User: The surface this minibinder covers on its target, a PBP superfamily domain protein, is a patch of loops with some strand and helix. How do the two fit together?

Target sequence: MLLPSPKKTWKVVCVVSTMALMNMSHAIADVAVVVHPTNDSTFDQGTIKKIFLGKTKSYTNGRSAILISANYSDPATEEFNSKVLGKSSSQVKAYWSKILFTGKGTPPQEMDSNAAVISSIASNPDAIGYLDASAVTSDVKVVATF

Starting binder: SEEERKRLRFRLTHEITARTKFLKKLIAEYPILKEMHRESKDGEEKEELREMLKAYRKRMRELVREIREYIRQLRESYQQ

The two are predicted to dock like this:
């Protein structure tokens, strides 16, 4: 018999369904932080957080960071803000509104698509950004995944 | 160098874009705050709104000056 018994077939279906759910969770949950391939700076979560809050303006290589964000409505934006910044997207928006109001910095440049994030990073050696990890291409370097 | 000017242009364009977007936000919010101030019957609230309106006008004037300066620098980056 080419097919397993009904009980074994049921177990295979459950396992496949579980793996599909896990894969969907990983795709939704995973965000990659990306830089230009020539940027050999060192990154950890604390440094990335300081950069994206404008508290540190330069990489470890001394060059000024140019901040690129995914679209405000992108799930990757919510994931990055929550996991890396410890803030809701509305809190991040309010934070940057305060910074702009007081003249203390410039928020990340928001891109309309994953392709726009990639192309902005690939064309500018000083750019750092984030996007859905599944959308990363070889044109950029991943320095962290969350 | 030309690479340095390209990087400068990228940065200046972002500075202009971010400030222009924020200026538009303040311009859109200002008449709402002004109406709230006019309708307020609580003296403490009315004074707080007056100070907020003043801060909005000051920041909007600063943003216009900053945008003009960045546009000037961007224009200069092409005049080599």

Advisor: Along the binder's first helix, F10 and R11 lie against target I66, H14 and E15 meet the target loop around T106, and F22 and L26 reach target F101. From the second helix, A55, Y56 and R59 also gather around F101. All structures and outcomes here are computed rather than measured, with each substitution's effect inferred from how the predicted interface is rated.

User: What do A18L and K25F do in the first round?

Advisor: The modelled interface deteriorates. Binder A18 touches target P107, and leucine extends this to T106 and Q109, while position 25 gives up a marginal contact with target S97. The pose shifts, and binder H14 trades its hydrogen bond to the target's P107 backbone for one to Q109. That rearrangement may be the cost, but neither substitution can be blamed alone. The starting design remains the current lead.

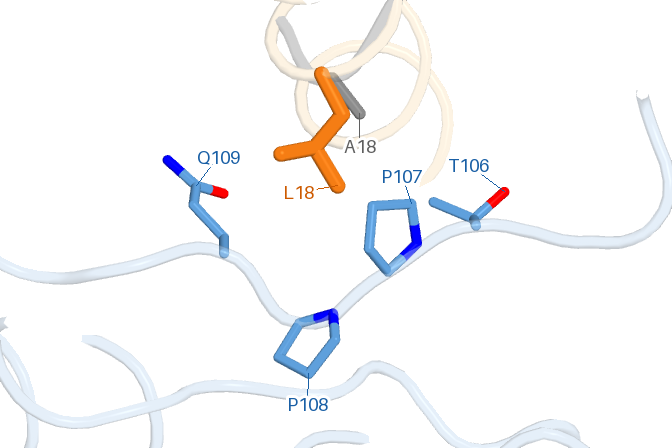
A18L near target T106, P107 and Q109, with the old binder laid onto the new pose, the old side chain gray, the new one orange and target residues blue. These views use one predicted model apiece and draw its polar contacts as dashes; the text counts only contacts that most of the models share.

User: How about F10Q with R11Q?

Advisor: Computed binding goes down sharply. Both original residues rest on target I66, and F10 also touches target N124, whereas the variant cannot be placed reliably. Polar glutamines are probably poor cover for an isoleucine, though their separate effects are unknown.

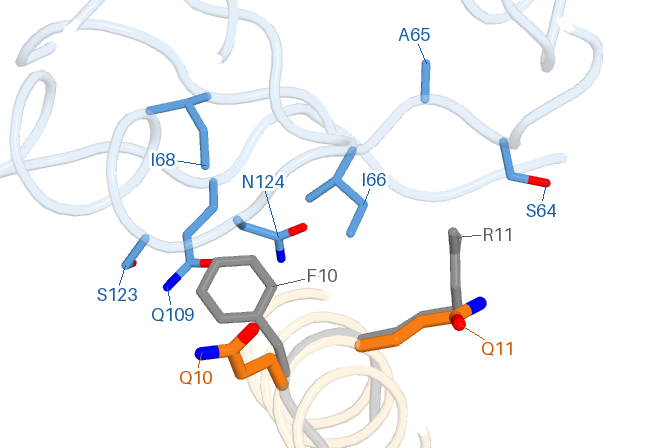
F10Q and R11Q laid onto the earlier pose, near target I66, I68 and N124.

User: And R19K with E35I?

Advisor: This is a better predicted binder, and it becomes the current lead. Binder R19 hydrogen-bonds to target T106, but lysine finds no lasting partner, and binder A18 loses its packing against target P107. Position 35 has no stable contact before or after. The contacts do not explain the gain, but they suggest that the arginine's hydrogen bond is dispensable.

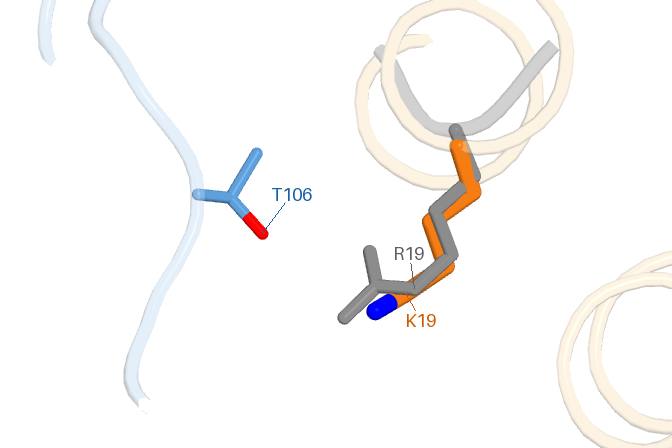
R19K beside target T106.

User: What happens with T17G?

Advisor: Computed binding is about level, so the current lead stays. Neither threonine nor glycine engages the target here. Elsewhere, binder R7 leaves target P125 and forms a salt bridge with D126, without a net benefit.

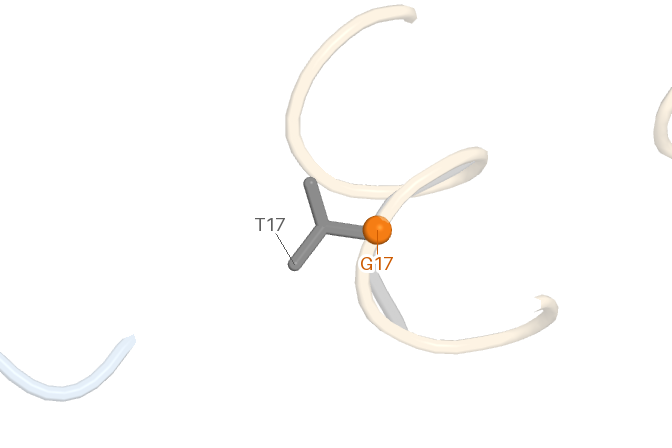
T17G, with no target residue near enough to draw.

User: What does H14L do?

Advisor: It makes a poorer predicted binder and is dropped. The histidine sits against target T106 and Q109 and hydrogen-bonds to the backbone of P107, while leucine keeps only the Q109 contact. A leucine side chain cannot donate a hydrogen bond, which probably makes it a poor match for this loop's available backbone oxygen.

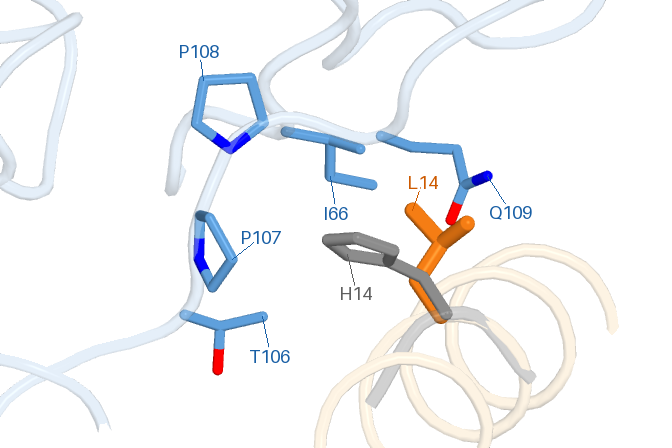
H14L among target T106, P107 and Q109.

User: How does L26A fare?

Advisor: The modelled interface deteriorates badly. Binder L26 leans on the ring of target F101, and with alanine there is no dependable binding position. This substitution stands alone, so the loss belongs to position 26. A methyl group is probably too short to complete the hydrophobic enclosure of that ring.

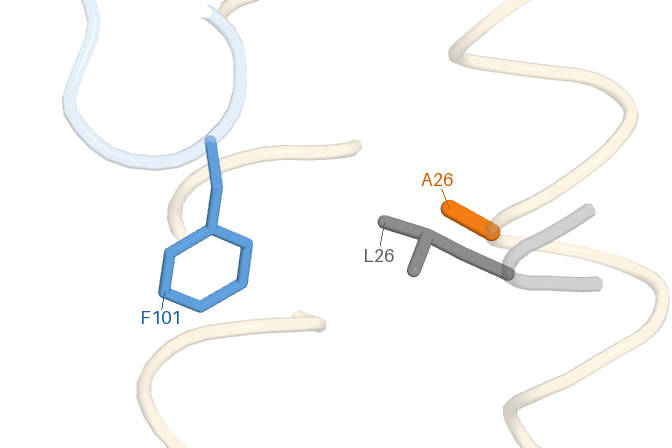
L26A beside target F101.

User: What about E4A with E15S?

Advisor: Computed binding drops steeply. In the current lead, binder E4 forms a salt bridge with target R63, and binder E15 touches and hydrogen-bonds to target T106. The variant's placement is uncertain. Alanine has no charge and serine has much less reach than glutamate, so either loss could matter.

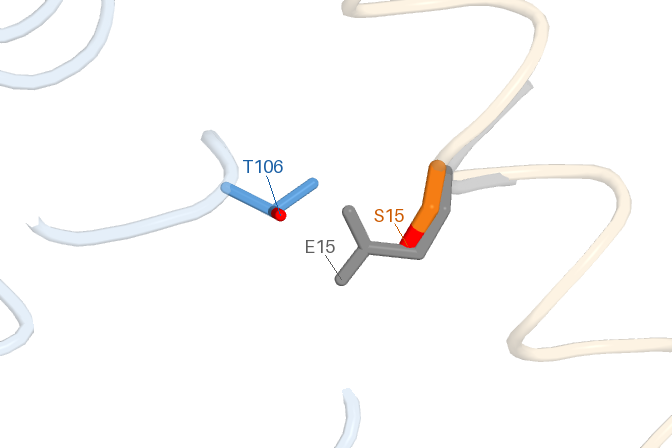
E15S beside target T106.

User: And E15Q with L26F?

Advisor: The result is a far poorer predicted binder. The original side chains meet target T106 and F101 respectively, but the variant yields no trustworthy arrangement to compare. Glutamine keeps glutamate's length without its charge and may accept a weaker hydrogen bond, while phenylalanine may fit badly where leucine sits. This round cannot separate the two.

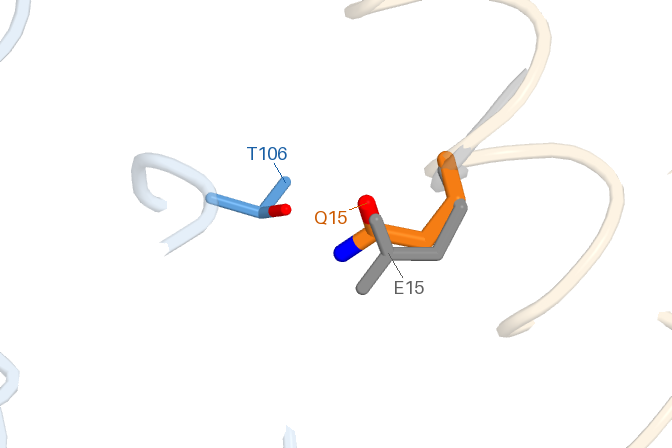
E15Q laid onto the earlier pose, beside target T106.

User: What comes of F10W with A18I?

Advisor: The modelled interface holds about steady, and the pair is not kept. In the current lead, binder F10 covers target I66 and I68, while tryptophan lies against S123 and N124 instead. Binder A18 only grazes the target, whereas isoleucine reaches its L100, T106, P107 and Q109. Binder R7 gains the salt bridge to target D126, and binder H14 picks up target I66 but loses its backbone hydrogen bond. The gains and losses may cancel.

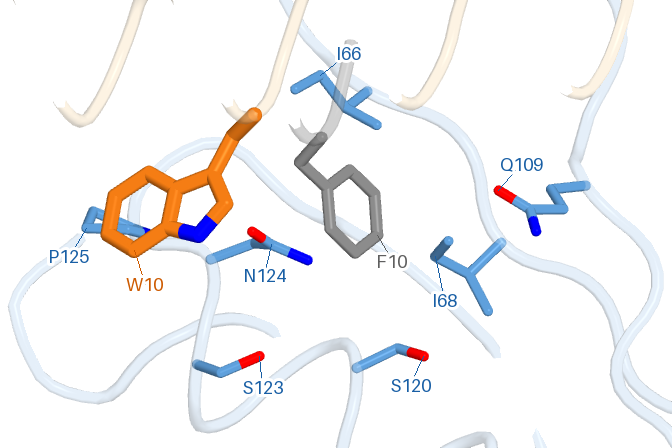
F10W near target I66, I68, S123 and N124.

User: How about F10N with F22Y?

Advisor: Computed binding goes down a long way. Binder F10 covers target I66 and I68, binder F22 sits against target L100 and F101, and the variant has no convincing docked position. Both substitutions bring polar groups to hydrophobic patches, which is plausibly costly at either site.

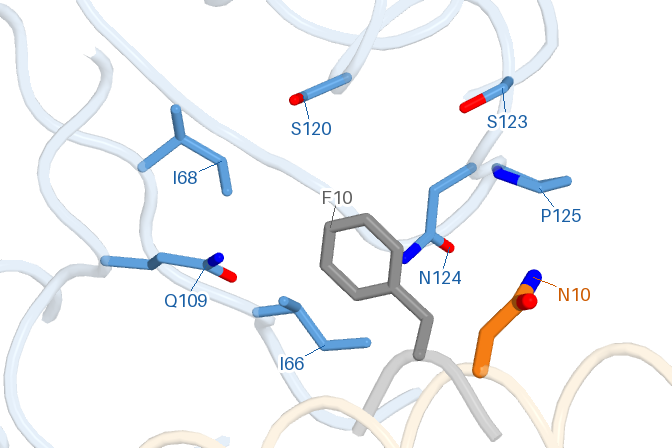
F10N near target I66, I68 and N124.

User: What does K25E do?

Advisor: The modelled interface improves, and K25E joins the current lead. The lysine only brushes target S97, and glutamate has no consistent target partner. Farther along the helix, binder R7 exchanges target P125 for the D126 salt bridge, but the same exchange brings no gain with T17G. The charge reversal may help through longer-range electrostatics, though the contacts do not establish this.

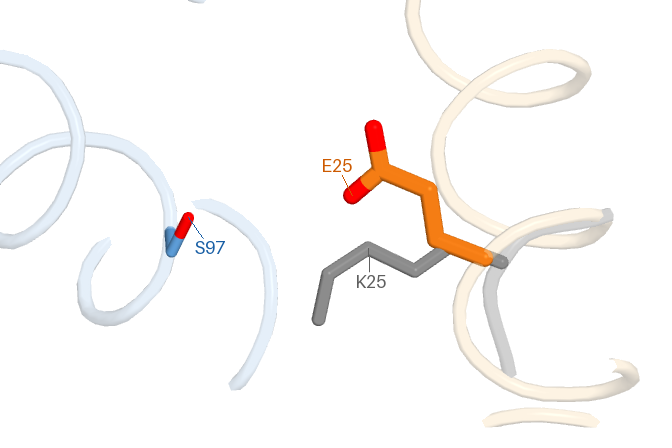
K25E near target S97.

User: And E15Q with A55S?

Advisor: This pair gives a much poorer predicted binder. Binder E15 hydrogen-bonds to target T106 and binder A55 nestles against target F101, but the variant cannot be positioned with confidence. Serine puts a hydroxyl beside a hydrophobic ring, and glutamine again removes the charge near T106. Every variant lacking E15 so far fares badly, which suggests that it matters, although each also carries another substitution.

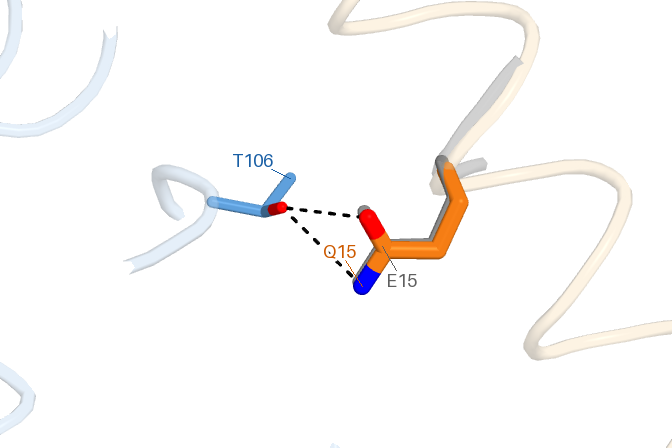
E15Q beside target T106.

User: What happens with L12A and E45K?

Advisor: Computed binding goes up, and both are carried into the current lead. Position 12 is on the binder's first helix and position 45 on its second, and neither holds a contact with the target before or after. Any explanation must be indirect, perhaps a change in charge distribution or in how the helices sit together.

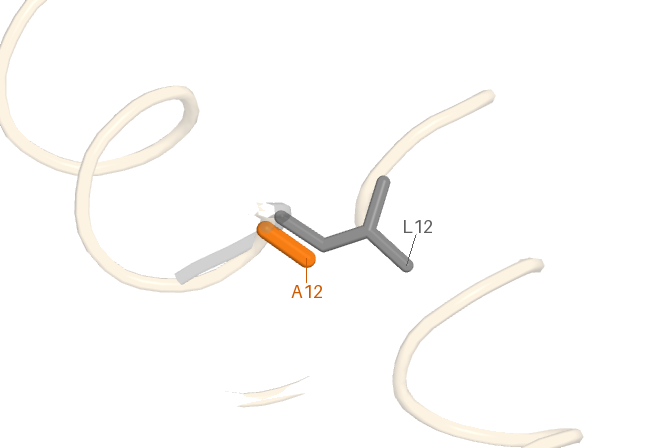
L12A, with no target residue near enough to draw.

User: How do F10L and F22M fare?

Advisor: The modelled interface deteriorates, so the current lead stands. Binder F10 now touches target I66, I68 and Q109, while leucine meets only N124, and binder R7 loses its salt bridge. Methionine keeps the same target neighbours as F22, namely S97, L100 and F101, but replaces a flat ring with a flexible chain. From this round alone, either substitution could be responsible.

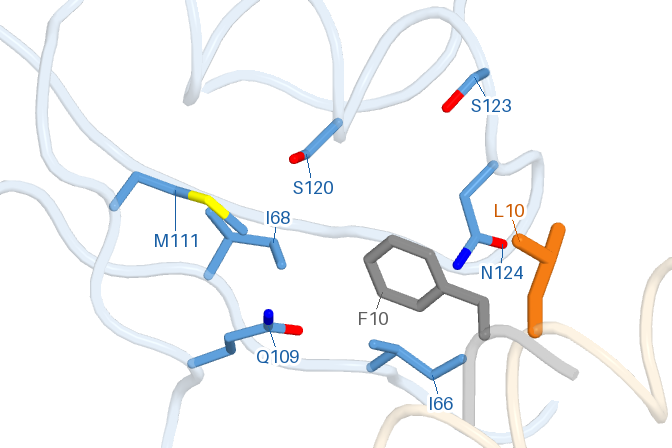
F10L near target I66, I68, Q109 and N124.

User: What about A12L?

Advisor: Computed binding is essentially unchanged, and A12 stays. Neither side chain engages the target. Since restoring leucine costs nothing evident, E45K is the likelier source of the earlier gain.

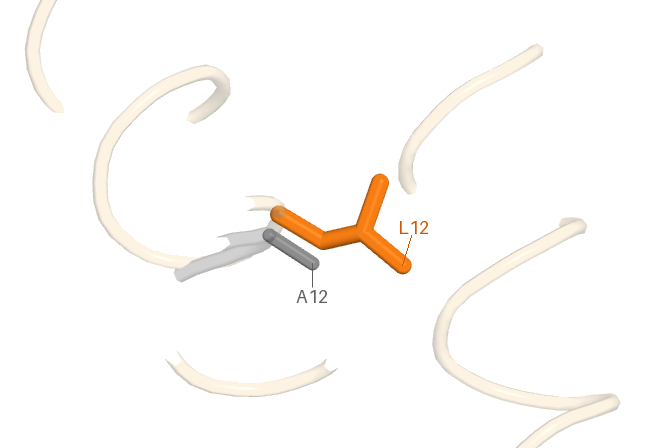
A12L, with no target residue near enough to draw.

User: And A12L with K45R?

Advisor: It is a comparable predicted binder, and it does not replace the current lead. Both positions remain without a regular target partner. Arginine seems to serve as well as lysine at position 45, consistent with a benefit from positive charge or simply from removing glutamate.

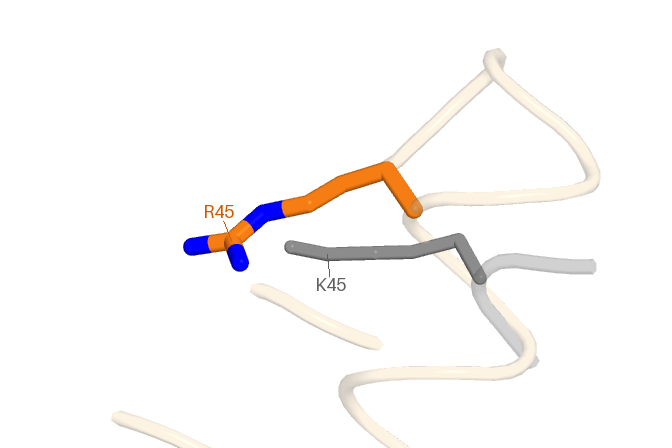
K45R, with no target residue near enough to draw.

User: What does F10L do alone?

Advisor: The modelled interface is about as good as before, and F10 is retained. Leucine again exchanges target I66, I68 and Q109 for N124, so an aromatic ring appears optional here. This points to F22M, alone or in combination with F10L, as the cause of that pair's decline.

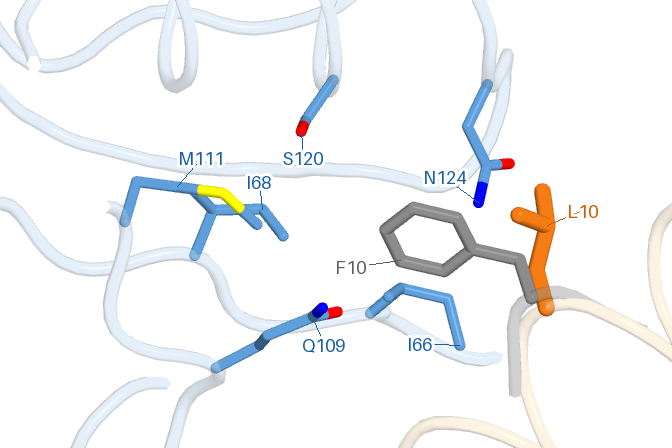
F10L among target I66, I68, Q109 and N124.

User: Which design comes out best overall?

Advisor: The one carrying L12A, R19K, K25E, E35I and E45K, which is a far better predicted binder than the start. Its modelled interface is confident, although none of these new side chains is in sustained contact with the target.

Final binder: SEEERKRLRFRATHEITAKTKFLKELIAEYPILKIMHRESKDGEKKEELREMLKAYRKRMRELVREIREYIRQLRESYQQ

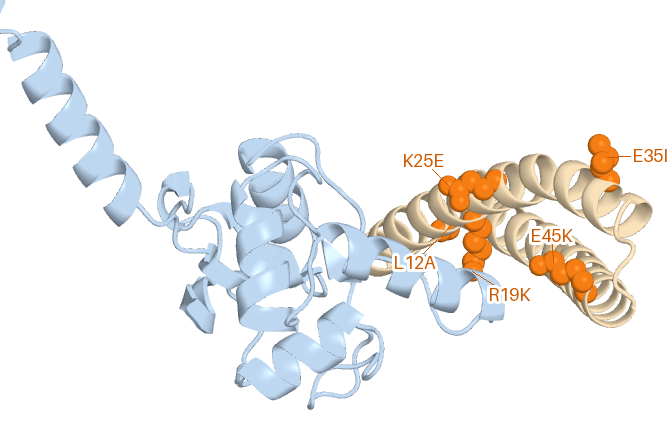
The whole final complex, with the target pale blue, the binder pale orange and the side chains that differ from the start as orange spheres.

User: What does this target want from a binder?

Advisor: The predictions favor a close hydrophobic fit around target F101, supplied by binder F22, L26, A55 and Y56, with R59 hydrogen-bonding to the target backbone at L100 and F101. The clearest case is leucine at 26, where shortening to alanine is very costly. Paired substitutions also suggest keeping phenylalanine at 22 and alanine at 55.

At the target's T106 loop, they favor hydrogen-bonding partners: histidine at binder position 14 and probably glutamate at 15. Near target I66, binder position 10 accepts phenylalanine or leucine, and tryptophan at least alongside A18I, while both pairs that put a polar amide there fare badly. Binder R7 adds a salt bridge to target D126, though its value is unclear.

Avoid stripping these hydrogen bonds or making the hydrophobic contacts polar, and do not count on extra bulk at binder position 18. The predicted gains come from leaving the central contacts intact and changing residues outside them, most clearly with glutamate at 25 and probably with a basic residue at 45.